# Side-chain variants of a minibinder against an adenine-specific DNA methyltransferase

The target was a site-specific DNA methyltransferase (adenine-specific), or possibly one domain of it. The site combined helices and loops, with both hydrophobic and charged side chains.

Target sequence: MSKHDINQTNPVAPWLGGKRNLAKRICAIIDADPHLTYAEPFVGMGGIFLRRRKQAKAEFINDAQRDVYNLFRVLQEHYVAFLDLLRFQLTTQANFLRLLETDPSTLTDMQRAARFLYLQRTAFGGKISGRNFGLSADRPARFNLTTLEPDLEALHSRLSGVTITCMDYADFIRRIDRPSALFYLDPPYWGCEGDYGKALFDRSAFDQMARQLSGIRGRFIMSINDVPEIREIFGGFYLQEVETTYTVGRSNDARGARAELLISNFDRS

Starting binder sequence: EEFDDDEFWRIFFRLARELFADYRAEFQAAFRRFRGDPDAEMSEDDEEDFSYLHRKTVLVLAYAEYRRRNA

Predicted starting complex, target first:
């Protein structure tokens, strides 16, 4: 049995499920590449990592957001205790609402992980608002442990032997970079809403990212929104337009597929 | 001066909840125009694509609001 072949892990939160139509294409490209080291500087909830059908010899996932790191670390290292917390202490919506109202700096790592997972699974239902969070006691669907537990167990199993870090992406890349490495990057989108809506990374942050990526010894694939500024910054790399089926925007014309750009330092076409 | 993760996620989750209905309505309308069918229903894969796009958009807005508050 090949060490590289693994079962696909189901996402445990909506964030983990994102870009599923695009993810199949990205995973096929990644799984076909003959890398020994796989690394994600911006793992998020693992939408690509968990969907891979192959396991690299060395795997590294990173996110600079502490709650993202904490969720993966708890699932990797403290899974049984975390599951007991969900089974026996956080059994109702009211339990979670009390946790949401508690100062997060006073919570244990497992309580923070449970809180974060709950928020990830429920925030996109449009129900948490005001003093009552907008959730109904009769709304079971997005945080139902009976259906969630098998996915959590598969995720725990998939994380075996994976190195999980919480560091700046540039430091992460420098530490891991080698000729046999493939990096997959899903950085924040470039975006702005007028003068006050600056991106997570400003122009100079993306310029620095492009400069670093031009000098790595390994290979990279990046997915990001297709806008003129990104094409200018990353114009020294291979760019491929990828049609997405849907457009979301507050002021944008909803004419069809949202453009996504795949960027790499090697030819994939 | 120092990035406050707890404040950031508070802003992020608030915006995600507040904007969900409007963004979903816009996405569904675009989906139906793309399919050429005003009654088309979104599949599980389409819902996941929406969730991804919505989250990426909210992330940008949350950082913008965070920076405004801490400028």
């Amino acid at each position: 049995m090949s060490k590289h072949d693994i079962n696909q892990t189901n996402p445990v939160a909506p964030w983990l499920g994102g870009k599923r139509n695009l993810a199949k294409r990205i995973c096929a490209i990644i799984d076909a590449d003959p890398h020994l080291t796989y690394a994600e500087p911006f793992v998020g909830m693992g939408g690509i990592f968990l969907r891979r059908r192959k396991q690299a010899k060395a795997e590294f996932i990173n996110d600079a957001q502490r709650d993202v790191y904490n969720l993966f670390r708890v699932l990797q290292e403290h899974y049984v205790a975390f599951l007991d917390l969900l089974r026996f202490q956080l059994t109702t919506q009211a339990n979670f609402l009390r946790l949401l109202e508690t100062d997060p700096s006073t919570l244990t790592d497992m309580q923070r992980a449970a809180r974060f997972l709950y928020l990830q699974r429920t925030a996109f239902g449009g129900k948490i608002s005001g003093r009552n969070f907008g959730l109904s006691a009769d709304r079971p669907a997005r945080f139902n442990l009976t259906t969630l537990e098998p996915d959590l167990e598969a995720l725990h199993s998939r994380l075996s032997g994976v190195t999980i870090t919480c560091m700046d992406y540039a430091d992460f890349i420098r530490r891991i970079d080698r000729p046999s490495a493939l990096f997959y990057l899903d950085p924040p989108y470039w975006g702005c809403e007028g003068d006050y809506g600056k991106a997570l990374f400003d122009r100079s942050a993306f310029d620095q990212m492009a400069r670093q990526l031009s000098g790595i010894r390994g290979r990279f694939i990046m997915s990001i929104n297709d806008v003129p500024e990104i094409r200018e910054i990353f114009g020294g790399f291979y760019l491929q337009e990828v049609e997405t089926t849907y457009t979301v925007g507050r002021s944008n014309d909803a004419r069809g597929a949202r453009a996504e750009l795949l960027i790499s330092n090697f030819d994939r076409s | 001066e120092e990035f406050d993760d707890d404040e950031f996620w508070r802003i992020f989750f608030r915006l995600a909840r507040e904007l969900f209905a409007d963004y979903r309505a816009e996405f569904q309308a675009a989906f139906r125009r793309f399919r050429g069918d005003p009654d088309a229903e979104m599949s599980e894969d389409d819902e996941e694509d929406f969730s991804y796009l919505h989250r990426k958009t909210v992330l940008v807005l949350a950082y913008a609001e965070y920076r405004r508050r801490n400028a």

The 71-residue binder met the site with two helices. Helix 1 presented mainly aromatic side chains, and helix 2 a more polar, charged face. All structures and binding changes described here were computed predictions, not experimental observations. Each mutant was made from the running best and compared with it.

## 1. Ser51Leu and Arg55Tyr

Ser51Leu and Arg55Tyr, both in helix 2, weakened the modelled interaction. Binder Arg55 had lain against target Pro14, Trp15 and Phe124 and hydrogen-bonded to the Trp15 backbone, whereas binder Ser51 only grazed target Pro14. The mutant could not be placed reliably. Losing arginine's long, flexible hydrogen-bond donor was a plausible cause, although neither mutation was tested alone. The starting design was kept.

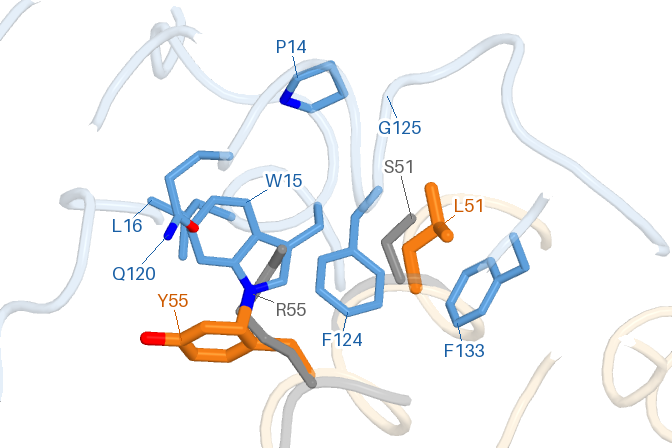
Arg55Tyr and Ser51Leu near target Pro14, Trp15 and Phe124, with old side chains gray, new ones orange and target residues blue. Here and below, any dashes link polar atoms that lie close in one sampled model; some don't hold up in repeat predictions, and the text doesn't count them.

## 2. Phe27Ile and Glu48Gln

With Phe27Ile in helix 1 and Glu48Gln in helix 2, the modelled interaction became weaker, and both were dropped. Binder Phe27 had rested on target Tyr246 and Val248, and binder Glu48 had formed salt bridges with target Arg20 and Arg51. No dependable pose emerged. Isoleucine lacks the broad ring and glutamine the negative charge, so either could have contributed.

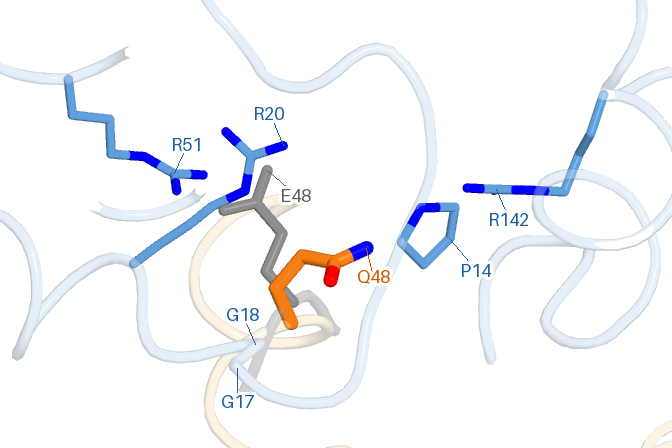
Glu48Gln beside target Gly17, Arg20 and Arg51.

## 3. Asp5Gln

Asp5Gln, early in helix 1, made the modelled interaction much stronger. The aspartate had scarcely reached target Gln65 and Arg66. Glutamine packed against both and hydrogen-bonded to the backbone of target Ala64 and Arg66, probably because it is longer and its amide can donate hydrogen bonds.

The binder also shifted. Its Lys56 gained a hydrogen bond to the target Asp186 backbone and its Tyr63 met target Pro188, while its Asp46 lost a hydrogen bond to target Tyr246. This mutant became the running best.

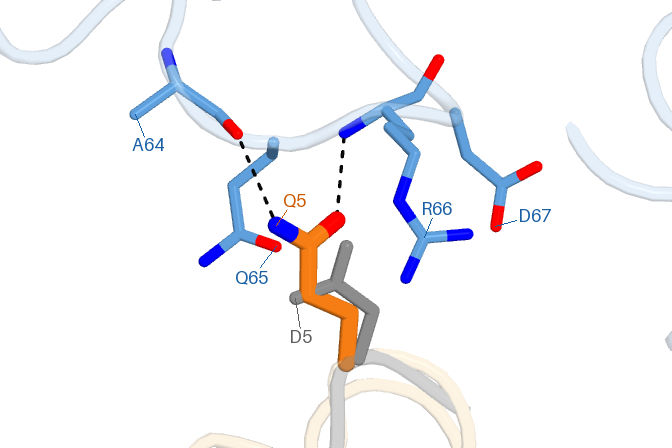
Asp5Gln with target Ala64, Gln65, Arg66 and Asp67.

## 4. Glu47Ala and Thr57Asn

The helix 2 pair Glu47Ala and Thr57Asn gave a weaker modelled interaction and was not retained. Neither original residue had a persistent target contact, and afterward only binder Asn57 brushed target Arg258. The pose moved, adding some packing elsewhere but losing the contacts that binder Lys56 and Tyr63 had just gained. The cost may therefore have been indirect.

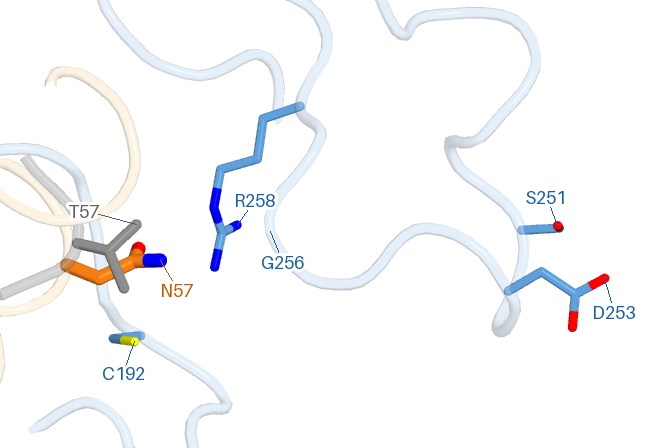
Thr57Asn near target Cys192, Asp253 and Arg258.

## 5. Gln5Tyr and Phe20Tyr

Introducing Gln5Tyr and Phe20Tyr into helix 1 greatly weakened the modelled interaction, so the running best stood. Binder Gln5 had bonded to the target backbone, and binder Phe20, in the running best, touched target Ala137. The mutant's placement was uncertain. A bulky tyrosine probably could not reproduce glutamine's hydrogen bonds, though the added hydroxyl at position 20 may also have mattered.

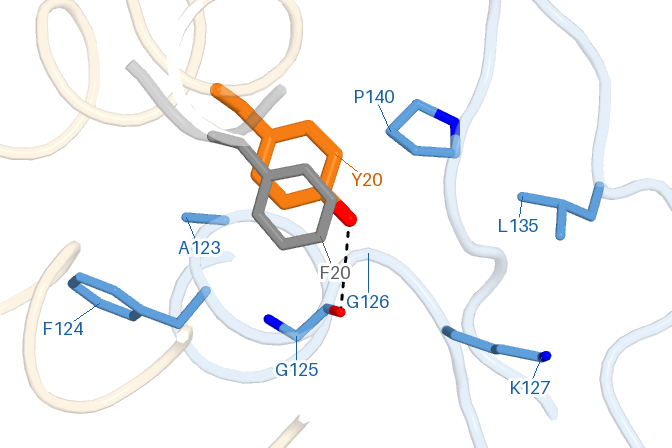
Phe20Tyr beside target Phe124, Gly125 and Gly126.

## 6. Glu48Tyr and Leu53Asp

Glu48Tyr and Leu53Asp in helix 2 left the modelled interaction far weaker and were discarded. Binder Glu48 had paired with target Arg51, and binder Leu53 had leaned on target Tyr189. No reliable complex was obtained. Removing a salt bridge and putting a charge at a hydrophobic contact were both plausible penalties.

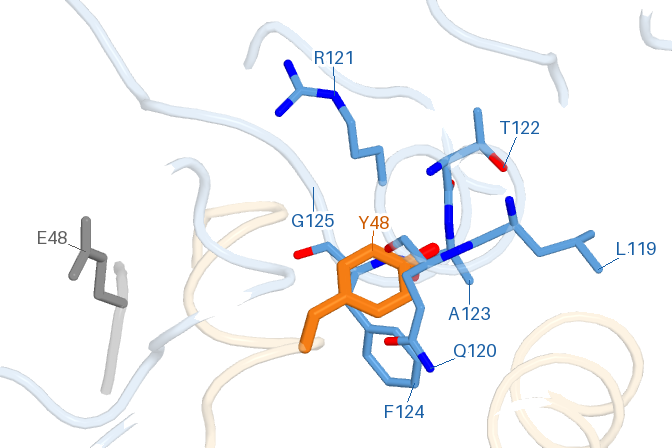
Glu48Tyr, laid onto the earlier design's pose, with target Gln120, Ala123 and Phe124.

## 7. Phe3Arg and Phe13Asp

After Phe3Arg in the N-terminal loop and Phe13Asp in helix 1, the modelled interaction was much weaker, and neither was kept. Binder Phe3 had contacted target Leu200, while binder Phe13 had nestled among target Phe116, Leu119, Gln120, Ala123 and Phe124. The new contacts could not be established. Burying aspartate in that largely nonpolar patch would probably be costly, but its effect was not isolated.

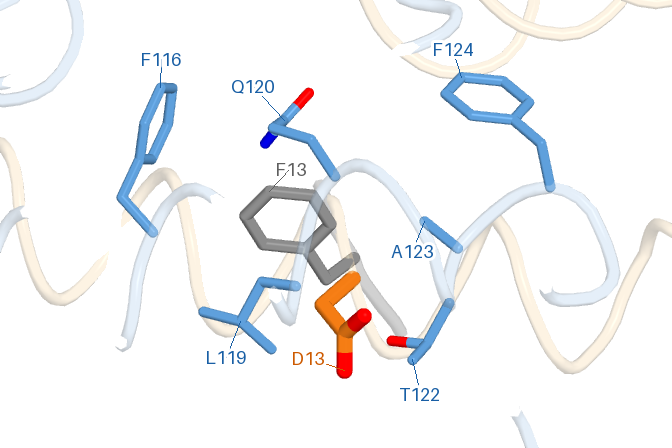
Phe13Asp among target Phe116, Leu119, Ala123 and Phe124.

## 8. Phe3Met and Tyr52Glu

Combining Phe3Met in the loop with Tyr52Glu in helix 2 sharply weakened the modelled interaction, leaving the running best unchanged. Binder Tyr52 had hydrogen-bonded to target Asp186. With no trustworthy pose, the explanation remained an inference: methionine might preserve some packing against target Leu200, whereas glutamate would replace a hydrogen-bond donor with a charge repelled by that aspartate.

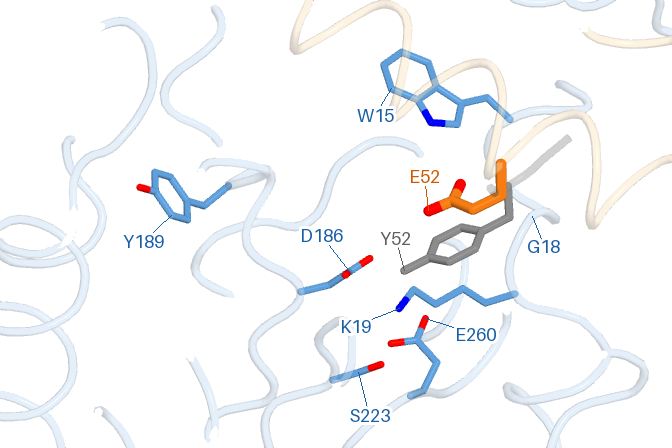
Tyr52Glu near target Lys19, Asp186, Tyr189 and Glu260.

## 9. Trp9His and Arg24Ile

Trp9His and Arg24Ile, both in helix 1, produced a weaker modelled interaction and were set aside. Binder Trp9 had covered target Gln65, Val68 and Phe116. Histidine kept a hydrogen bond to target Gln65 and added one to Asp67, but packed only against the latter, and the pose shifted. Binder position 24 made no lasting contact in either form. This suggested that an extra polar bond could not replace the large indole surface.

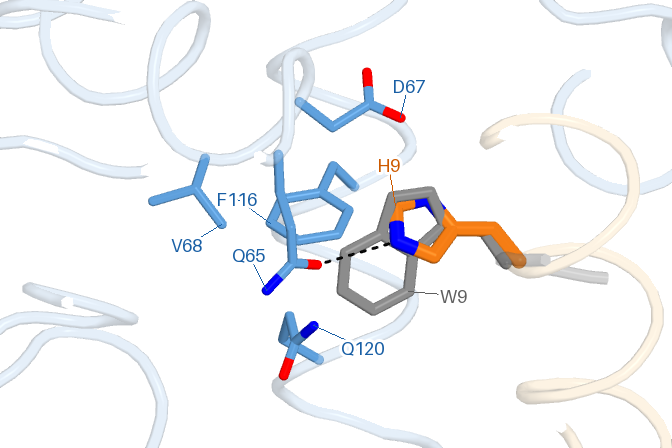
Trp9His with target Gln65, Asp67, Val68 and Phe116.

## 10. Gln5Asp and Leu59Ile

The mutant carrying Gln5Asp in helix 1 and Leu59Ile in helix 2 showed a far weaker modelled interaction and was rejected. Its binding geometry was unresolved. Aspartate removed the amide that had bonded to the backbone of target Ala64 and Arg66. Isoleucine, which branches closer to the main chain, may also have disturbed the packing of binder position 59 against target Pro188.

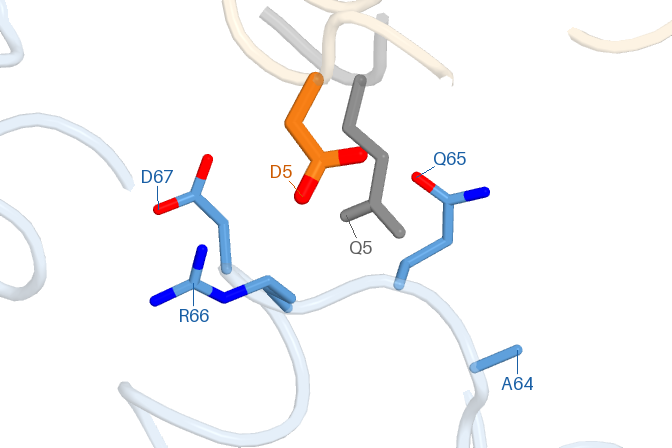
Gln5Asp beside target Ala64, Gln65 and Arg66.

## 11. Phe20Arg and Phe31Met

Phe20Arg and Phe31Met in helix 1 strengthened the modelled interaction, and both were carried forward. Binder Arg20 preserved the contact with target Ala137. Binder Phe31 had only skimmed target Thr245 and Tyr246, whereas methionine settled against Tyr246, perhaps helped by its flexibility. Binder Val60 also gained contact with target Gly191. The two mutations' contributions could not be separated.

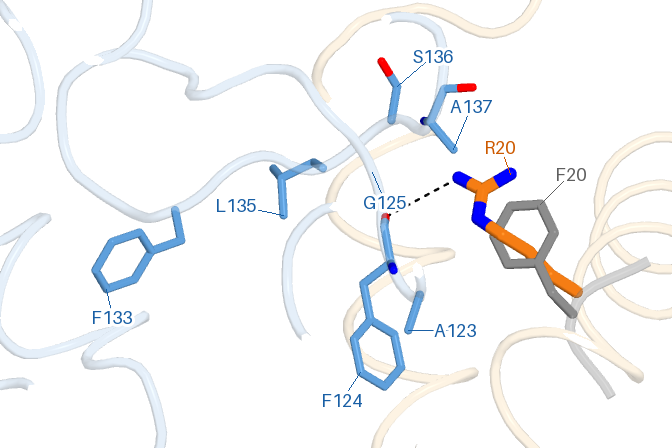
Binder Phe20Arg near target Phe124, Leu135 and Ala137.

## 12. Ala16Leu and Met31Ala

With Ala16Leu and Met31Ala in helix 1, the modelled interaction weakened greatly, and the pair was dropped. Binder Ala16 had sat against target Phe124, and binder Met31 against target Tyr246. No convincing pose was found. Leucine may have crowded a close contact, while alanine was probably too short to reach the tyrosine.

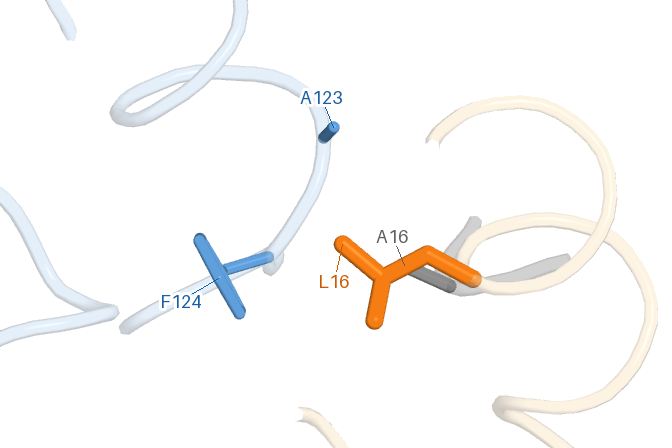
Ala16Leu next to target Ala123 and Phe124.

## 13. Ser51Ile and Leu59Glu

Ser51Ile and Leu59Glu in helix 2 yielded a much stronger modelled interaction and a new running best. Binder position 51 exchanged a hydrogen bond to the target Phe124 backbone for packing against that residue. Binder Glu59 lay against target Pro188, as leucine had. The pose shifted, bringing binder Arg35 near the like-charged target Arg20.

Added hydrophobic contact with the target phenylalanine was a reasonable explanation, but the gain belonged to the pair. Leucine at position 51 had accompanied a loss in mutant 1, where binder Arg55 was also replaced.

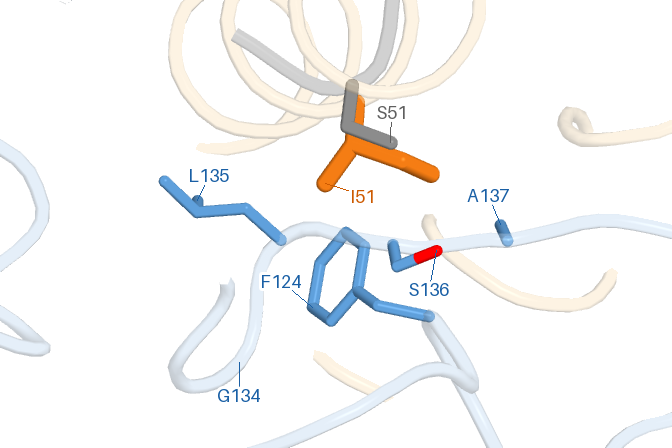
Ser51Ile with target Phe124, Leu135 and Ala137.

## 14. Glu47Arg and Leu53Val

Adding Glu47Arg and Leu53Val to helix 2 made the modelled interaction weaker, so neither was adopted. Binder position 47 lost a marginal contact with target Ala137, and position 53 traded a faint touch on target Tyr189 for packing against Val248. Binder Arg35 lost its hydrogen bond to target Tyr246 but also moved away from target Arg20. These mixed changes did not clearly explain the result.

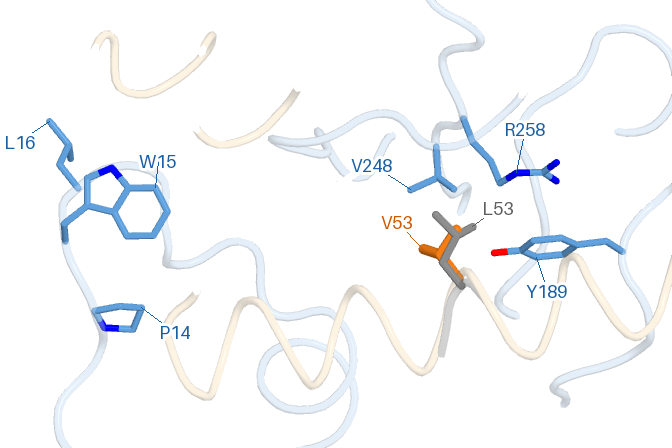
Leu53Val near target Tyr189, Val248 and Arg258.

## 15. Gln5Asp

On its own, Gln5Asp weakened the modelled interaction, and glutamine was retained. Aspartate lost the hydrogen bonds to the backbone of target Ala64 and Arg66 and made only glancing contact there. As the pose moved, binder Phe3 left target Leu200 and binder Trp9 lost its hydrogen bond to target Gln65. A new salt bridge from binder Asp45 to target Arg20 apparently did not compensate. The direction of the effect agreed with mutant 3.

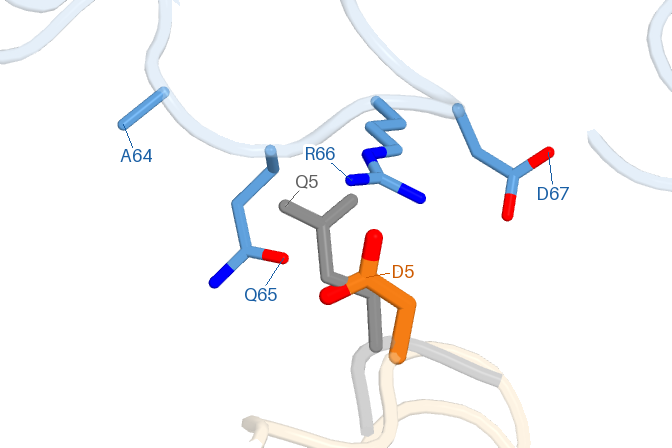
Gln5Asp with target Ala64, Gln65, Arg66 and Asp67.

## The final design and the target's preferences

The best design overall was mutant 13, which carried Asp5Gln, Phe20Arg, Phe31Met, Ser51Ile and Leu59Glu. Its modelled interaction was far stronger than that of the start, and its interface was predicted with confidence.

Final binder sequence: EEFDQDEFWRIFFRLARELRADYRAEFQAAMRRFRGDPDAEMSEDDEEDFIYLHRKTVEVLAYAEYRRRNA

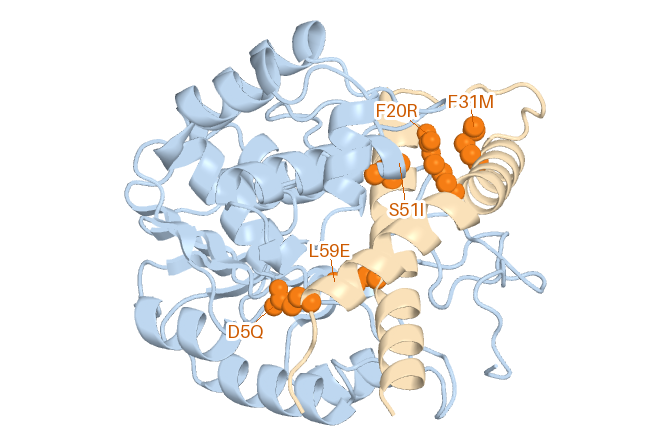
The whole final complex, with the target pale blue, the binder pale orange and side chains that differ from the start as orange spheres.

The predictions most directly favored glutamine at binder position 5, where its amide reached the target backbone. The other preferences rested on paired mutations and modelled contacts. Large aromatics at binder positions 9 and 13 covered the patch around target Phe116. A small alanine at 16 and isoleucine at 51 met target Phe124, while binder Phe27 and Met31 lay against target Tyr246.

Along helix 2, the predictions favored complementary polar groups: an acid at 48 for target Arg51, tyrosine at 52 for target Asp186 and Glu260, arginine at 55 for target Gln120, and lysine at 56 for target Asp186. Glutamate at 59 was accommodated beside target Pro188. The predictions disfavored mutants that placed acids at binder positions 5, 13, 52 or 53, neutralized position 48, enlarged position 16, or cut back the packing surface at 9, 27 or 31.